Sequence edits to a minibinder against a SurA N-terminal domain-containing protein from Micrococcales

Target sequence: MTPSVRRVSAALALGVALVTTGCGTTQANRAATVDGQVITETEVHTAQSQINATFPSANLSTSDVLSRLIQAPVILDLAEQQGSPVSETVAEHTYEQQPDYDGEPAEEPTLEVLRAELALQAIQDAGVQVPISLFEKLDVEVNPRYGDFDPSTASVAETQPEWVESYSTSK

Starting binder sequence: ERKIFYFRFFLFPSPDDVGGELTFKRKRVKDKDDNEYYVINIYYKDNGKEKLLRAYAIPVGKKDVGSYIPPSYREKVLELIQ

Predicted structure:
Amino acid sequence: MTPSVRRVSAALALGVALVTTGCGTTQANRAATVDGQVITETEVHTAQSQINATFPSANLSTSDVLSRLIQAPVILDLAEQQGSPVSETVAEHTYEQQPDYDGEPAEEPTLEVLRAELALQAIQDAGVQVPISLFEKLDVEVNPRYGDFDPSTASVAETQPEWVESYSTSK
Amino acid sequence: ERKIFYFRFFLFPSPDDVGGELTFKRKRVKDKDDNEYYVINIYYKDNGKEKLLRAYAIPVGKKDVGSYIPPSYREKVLELIQ
């Protein structure tokens, strides 16, 4: 049972298909794109809520969560190359063993944050250095409400809200 | 200078900031591809609550994993994955 999606009728009927383009509403739920893959604001909020409830000392901002989600594919790939892969199943079991686990299953973005954290733990505890060049080829766009992406840290840096007119000397 | 990232851990404290005895919990799990792992969680107590300090996922039967387990945990972790 291998249905080819060769629907020959799709092109014939209409020169009208072009009118369905140009809806920009999908931008409303976009937190970032990484090489064309979308990270949604819903994913960021879900992961933030679940992580902070289950790991209450973490107290992550949305920028923290977004940064880790942007970094995760690179971190997970590096961990696999180093012989320390982290499966979703292992991350799920680790999550469910937390004292503050509330019985709600971790959603996929929550597991991705945890997988990346576990992998990073293994890499850095082993003394493996993570060169910035691993992240330099990422094509990252970040919704400004989360901050600005800083390629030198591969992280989203929080910006001053527009209504605040003071300088930050965070250096 | 070399361009090296040192990512901060968000979920795990520095070992130097915790006191008291550590609790090690091991669970044997199987992933969707039938690979088996020991998941080892190391907990510390903070005001009577257990909190996660470190977590390791170690393939069952792999004993040569000590290079990326800090020396302070290495002996105990290796005992648990026997």
């Amino acid at each position: 049972m291998t249905p080819s999606v060769r629907r020959v009728s799709a092109a014939l009927a209409l020169g009208v298909a072009l009118v369905t383009t140009g809806c920009g509403t999908t931008q409303a739920n976009r937190a970032a794109t990484v090489d064309g893959q979308v990270i949604t604001e819903t994913e960021v909020h879900t992961a933030q809520s679940q992580i902070n409830a289950t790991f209450p000392s973490a107290n992550l901002s949305t920028s923290d969560v977004l940064s880790r989600l942007i970094q995760a594919p690179v971190i997970l790939d590096l961990a696999e190359q180093q012989g320390s892969p982290v499966s979703e199943t292992v991350a799920e079991h680790t999550y469910e063993q937390q004292p503050d686990y509330d019985g709600e299953p971790a959603e996929e973005p929550t597991l991705e944050v945890l997988r990346a954290e576990l992998a990073l733990q293994a890499i850095q505890d082993a003394g493996v250095q993570v060169p910035i060049s691993l992240f330099e080829k990422l094509d990252v766009e970040v919704n400004p409400r989360y901050g600005d992406f800083d390629p030198s840290t591969a992280s989203v840096a929080e910006t001053q809200p527009e209504w605040v007119e003071s300088y930050s000397t965070s250096k | 200078e070399r361009k090296i990232f040192y990512f901060r851990f968000f979920l795990f404290p520095s070992p130097d900031d915790v006191g008291g005895e550590l609790t090690f919990k091991r669970k044997r799990v199987k992933d969707k591809d039938d690979n088996e792992y020991y998941v080892i969680n190391i907990y510390y107590k903070d005001n009577g609550k257990e909190k996660l300090l470190r977590a390791y996922a170690i393939p069952v039967g792999k004993k040569d994993v000590g290079s990326y387990i800090p020396p302070s945990y290495r002996e105990k972790v290796l005992e648990l994955i026997q």

All structures and binding effects are model predictions, and experiments might show something different.

Step 1. Y6D+V29I+P70M strengthened the modelled interaction relative to the starting binder and became the incumbent, the best design so far. Binder Asp6 gave up the tyrosine's hydrogen bond to target Gln129, while Ile29 and Met70 still packed against target His93 and Asp125, respectively. Binder Tyr56 also came to rest on Asp125. The larger isoleucine may have fitted better against the histidine ring, but no edit could be credited separately.

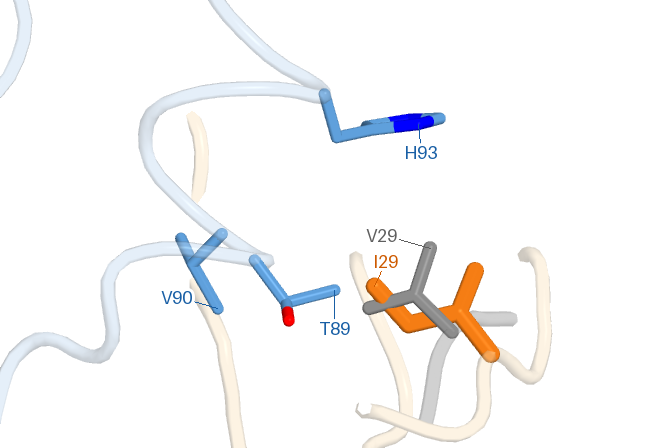
V29I beside target Thr89, Val90 and His93, with the old side chain in gray, the new one in orange and the target's residues in blue. The close-ups each come from a single predicted structure, whose polar contacts are dashed; some don't hold up in repeat predictions, and the text doesn't count them.

Step 2. V39L increased predicted affinity substantially and was carried forward. Like the valine before it, leucine on the binder's second strand lay against target His93. Further along that strand, Tyr43 gained a hydrogen bond to the backbone of target Gln97 and contact with Pro99. The longer side chain may have seated the strand better along the target helix.

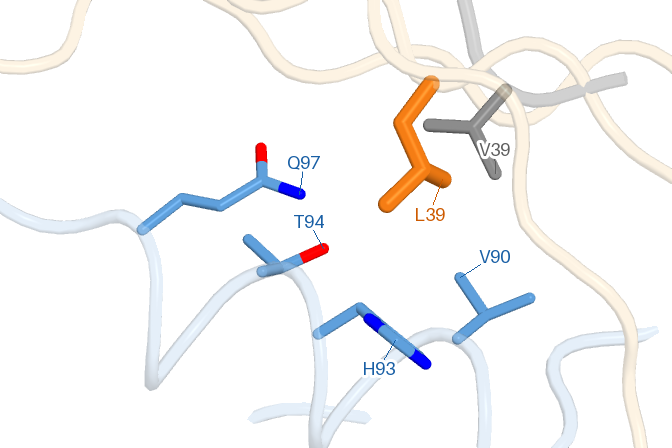
V39L with target Val90, His93, Thr94 and Gln97.

Step 3. D33K+M70P+S72K made the modelled interaction much weaker, and the incumbent stood. Binder positions 33 and 72 had no lasting target contact before or after, while Pro70 packed on target Asp125, which the methionine had only grazed. Binder Tyr43 lost its contacts with target Gln97 and Pro99. That loss may have mattered, although its cause could not be traced to one edit.

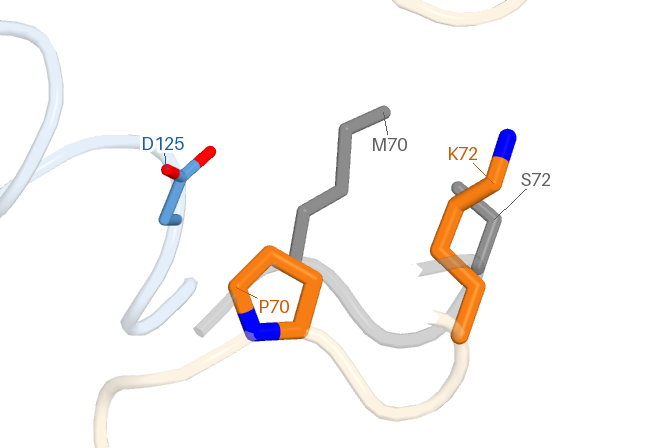
M70P and S72K, shown with target Asp125.

Step 4. F10Y+D31Y was expected to hurt binding considerably and was discarded. Binder Tyr10 kept the phenylalanine's packing against target Leu60, Asp64, Arg68 and Glu117, along with the backbone hydrogen bond to Glu117. Binder Tyr31 touched target Ser87 as well as Thr89. Burial of the new hydroxyl at position 10 was a possible cost, but the contacts did not explain the decline.

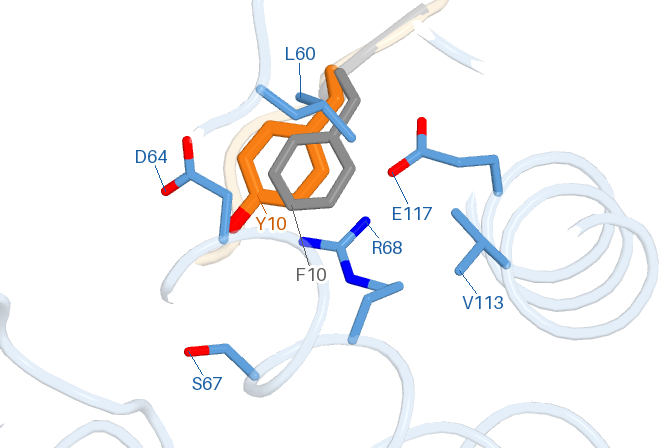
F10Y among target Leu60, Asp64, Arg68 and Glu117.

Step 5. With L39N+L52H+Y68K, predicted affinity decreased sharply, leaving the incumbent in place. Binder Asn39 exchanged packing on target His93 for a hydrogen bond to Gln97. Binder His52 hydrogen-bonded to target Gln98 but lost the leucine's contact with Phe55, and binder position 68 remained peripheral. The new polar bonds apparently did not repay the lost nonpolar packing.

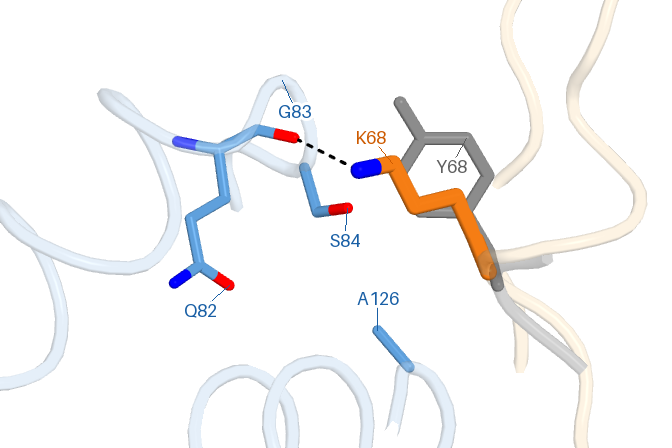
Y68K near target Gln82, Gly83, Ser84 and Ala126.

Step 6. L52H alone weakened the modelled interaction greatly and was not kept. The histidine, on the binder's third strand, still lay against target Gln98 but no longer against Phe55. New contacts from binder Leu11 to target Ile51 and Leu114 did not compensate. A polar ring probably suited the site beside Phe55 less well than leucine, and this edit could have accounted for much of the decline in step 5.

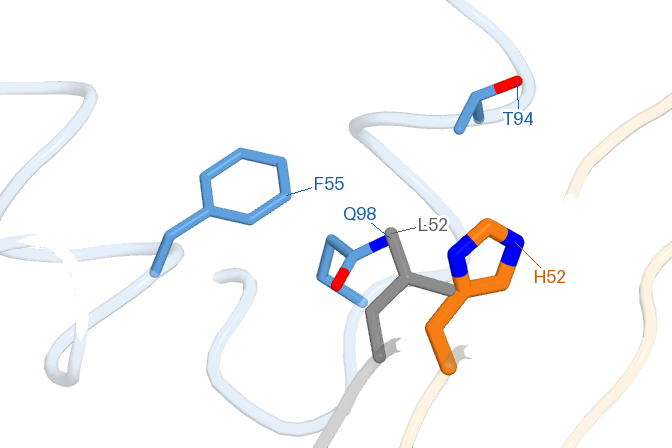
L52H with target Phe55, Thr94 and Gln98.

Step 7. L39V+Y68F+M70P produced a large decrease in predicted affinity and was set aside. Binder Val39 still touched target His93, while Phe68 and Pro70 packed on target Ser84 and Asp125, respectively. Binder Tyr43 again lost target Gln97 and Pro99. Undoing step 2 was a plausible cause, although M70P had also accompanied the same lost contacts in step 3.

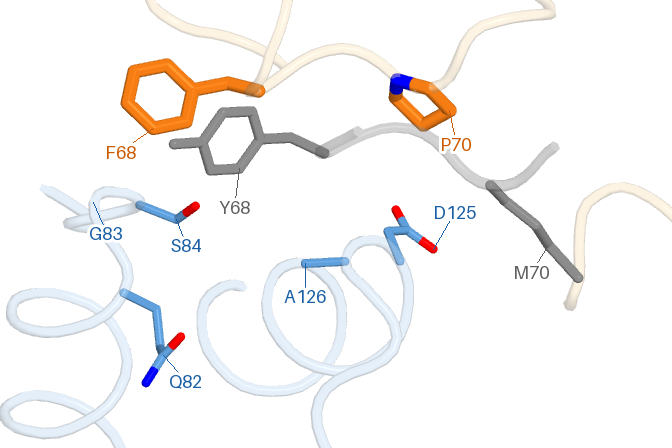
Y68F and M70P with target Gln82, Ser84, Asp125 and Ala126.

Step 8. R8N+K51Q was expected to help binding and became the new incumbent. Binder Asn8 kept the backbone hydrogen bond to target Arg68 but gave up the arginine's salt bridge with Asp64. Binder Gln51 hydrogen-bonded to target Ser57, which the lysine had scarcely reached. In the binder's N-terminal loop, Phe5 gained target Leu120, and Phe7 gained Ile123 and a backbone hydrogen bond to Arg68, while Phe10 left Asp64 and Arg68. This resettling may have outweighed the salt bridge, though the two edits were not separated.

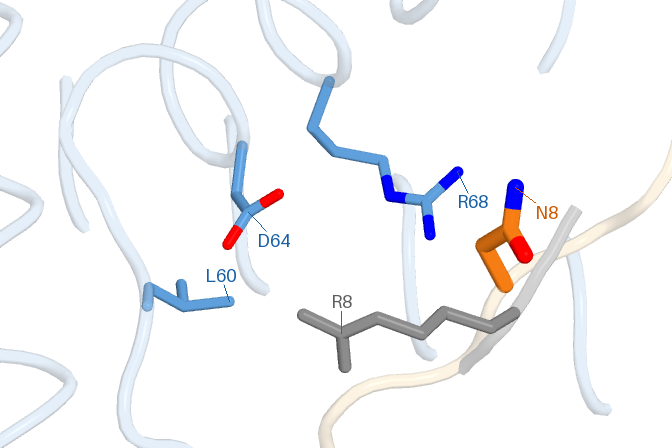
R8N with target Leu60, Asp64 and Arg68.

Step 9. F9L+A55N+Y68L decreased predicted affinity, so the incumbent was retained. Binder Leu9 still packed on target Leu120, Gln121 and Gln124 but fell short of Glu117. Binder Asn55 added a hydrogen bond to target Thr94 and contact with Leu118, whereas Leu68 made no persistent contact. The gains made by binder Phe5 and Phe7 in step 8 disappeared, suggesting that the larger ring at position 9 may have helped hold the loop in place.

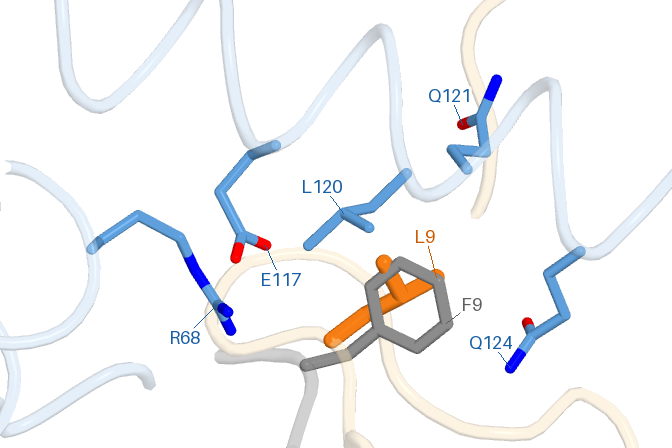
F9L with target Glu117, Leu120, Gln121 and Gln124.

Step 10. N41L made the modelled interaction stronger and was adopted. On the binder's second strand, the asparagine's hydrogen bond to target Gln97 gave way to leucine packing against the same residue, and binder Leu52 gained contact with target Gln98. Glutamine has a nonpolar stretch beneath its amide, and covering it may have been worth more than a hydrogen bond that water could also supply.

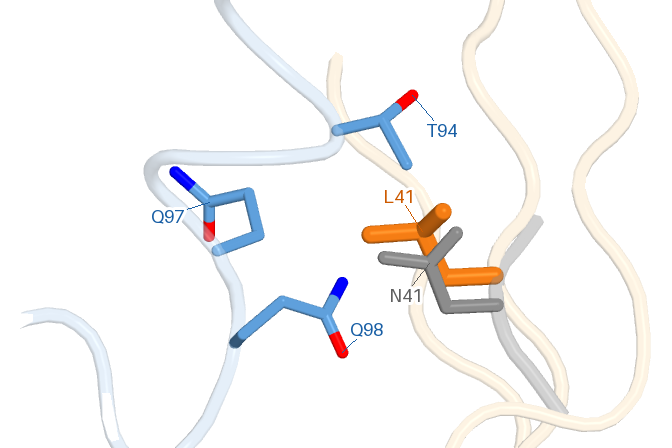
N41L with target Thr94, Gln97 and Gln98.

Step 11. K3F+E50K+L78K was expected to hurt binding and was dropped. Binder Phe3 preserved the main-chain hydrogen bond with target Ile132 but lost the lysine's packing against it. Binder Lys50 settled on target Pro99, and binder position 78 remained without a stable target contact. Poorer packing at Ile132 may have contributed, but so could the changes in charge.

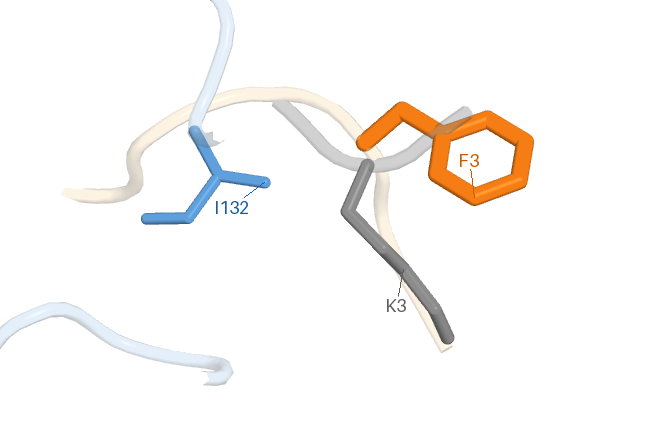
K3F beside target Ile132.

Step 12. Under F5I+F7Q+I29L the modelled interaction became far weaker, and the incumbent was unchanged. Binder Ile5 held on to target Val130, Ile132 and Phe135 but lost Gln71, Leu120 and Ala154. Binder Gln7 retained none of the phenylalanine's contacts with target Arg68, Leu120, Ile123, Gln124 and Val130. Binder Leu29 kept target His93 but lost Val90. Removing both aromatic rings from a largely hydrophobic patch was the likeliest explanation, although no edit was isolated.

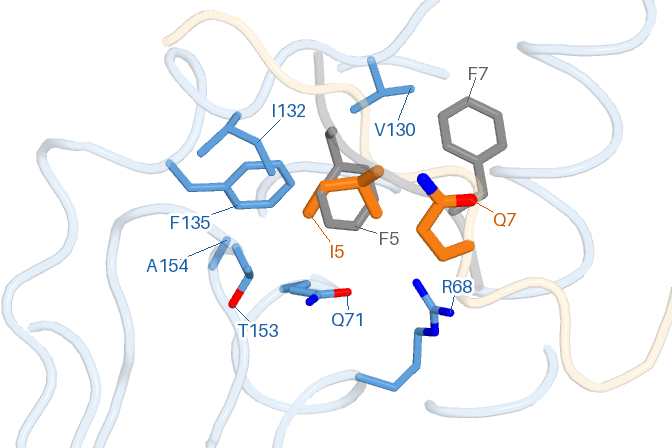
F5I and F7Q with target Arg68, Gln71, Val130, Ile132 and Phe135.

Step 13. Predicted affinity decreased with F5N+G61E, which was not carried forward. Binder Asn5 touched only target Gln124 and Val130, and its main-chain hydrogen bond with Val130 was gone. Binder Lys3 and Phe7 also lost their backbone bonds to target Ile132 and Arg68, respectively. Binder position 61 had no consistent target contact in either form, so the small polar residue at position 5 was the more likely cause.

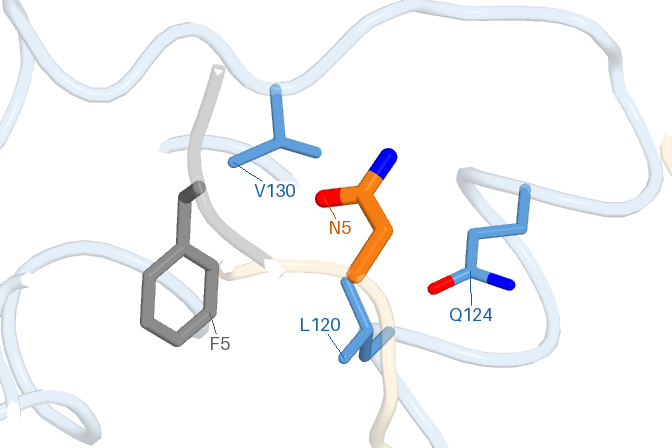
F5N with target Leu120, Gln124 and Val130, the old binder laid onto the new pose.

Step 14. K3F+K27I weakened the modelled interaction markedly and was not adopted. Binder Ile27 packed on target Gln97 as the lysine had, but the pose shifted and binder Phe3 moved onto target Gln129, Val130 and Pro131. Binder Arg2 and Ile4 now made the main-chain bonds to target Ile132 and Val130, and binder Phe5 lost target Gln71 and Leu120. The N-terminal segment appeared to have slipped by one residue. K3F had not forced this in step 11, so it could not be blamed alone.

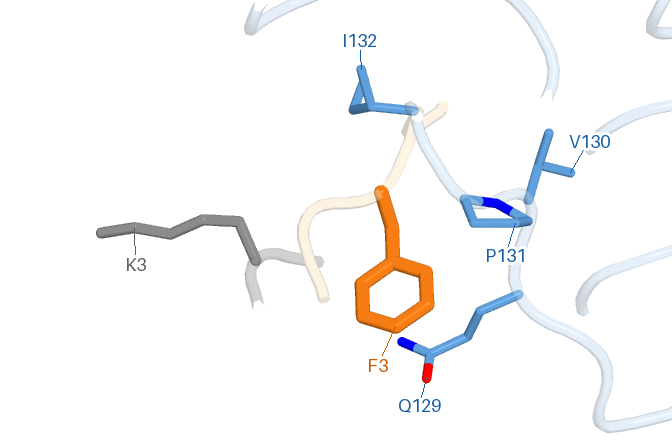
K3F with target Gln129, Val130, Pro131 and Ile132, the old binder laid onto the new pose.

Step 15. F5E+F9N+R54M was expected to hurt binding severely and was discarded. The variant could not be placed reliably on the target, so its contacts were unknown. In the incumbent, binder Phe5 and Phe9 both covered target Leu120, and binder Arg54 formed a salt bridge with target Asp125. Placing a charge at a hydrophobic site while removing another ring and the ion pair probably left too little to anchor the binder.

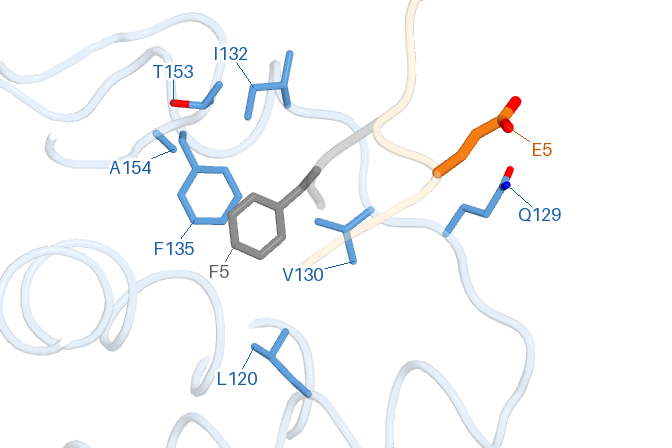
F5E with target Leu120, Val130, Ile132 and Phe135, the variant laid onto the earlier design's pose.

Step 16. K3F+F5N decreased predicted affinity, and the incumbent stayed. Binder Asn5 only brushed target Gln124, Gln129 and Val130, while binder Phe3 lay on Gln129, Val130 and Pro131. As in step 14, binder Arg2 and Ile4 took over the main-chain pairing, and binder Phe7 lost target Arg68 and Ile123. The added ring at position 3 seemed unable to replace the one removed from position 5.

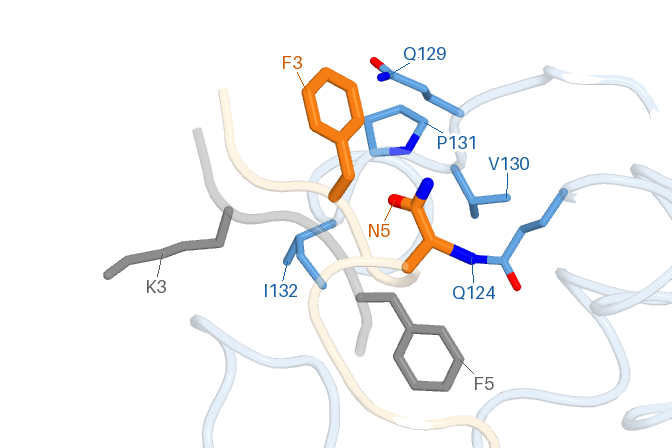
F5N and K3F with target Gln124, Gln129, Val130, Pro131 and Ile132, the old binder laid onto the new pose.

The best design overall came from step 10 and carried Y6D+R8N+V29I+V39L+N41L+K51Q+P70M. Its interface was modelled with confidence, and its predicted affinity was far above that of the starting binder.

Final binder sequence: ERKIFDFNFFLFPSPDDVGGELTFKRKRIKDKDDNEYYLILIYYKDNGKEQLLRAYAIPVGKKDVGSYIMPSYREKVLELIQ

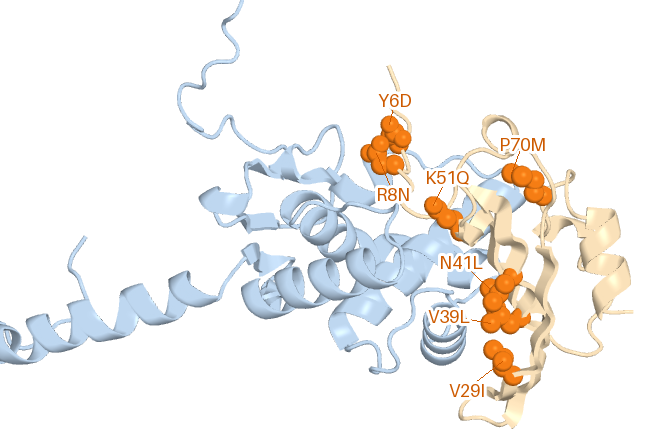
The final complex, with the target in pale blue, the binder in pale orange and the side chains that differ from the start as orange spheres.

The predictions favored an aromatic N-terminal loop on the binder. Phe5 and Phe7 covered the target's hydrophobic patch of Leu120, Ile123, Val130, Ile132 and Phe135, while Phe9, Phe10, Leu11 and Phe12 gathered around target Glu117. Main-chain bonds from binder Lys3 and Phe5 to target Ile132 and Val130 set the register, and Asn8 sufficed beside target Arg68.

On the binder's strands, the predictions favored aliphatic side chains even against polar partners: Leu39 at target His93, Leu41 at Gln97 and Leu52 at Gln98 had support from single edits, with less direct evidence for Ile29 at Val90 and His93. Polar links worth retaining included binder Tyr43 to the target Gln97 backbone, Lys49 to Asp100, and Arg54 and Tyr56 to Asp125, though none was tested alone.

The predictions argued against histidine at binder position 52 and a return to valine at 39 or asparagine at 41. Smaller or polar residues at 5, 7 and 9, phenylalanine at 3 and tyrosine at 10 also accompanied weaker modelled binding, though only in combination with other edits. Overall, the predictions favored preserving nonpolar packing over trading it for new side-chain hydrogen bonds.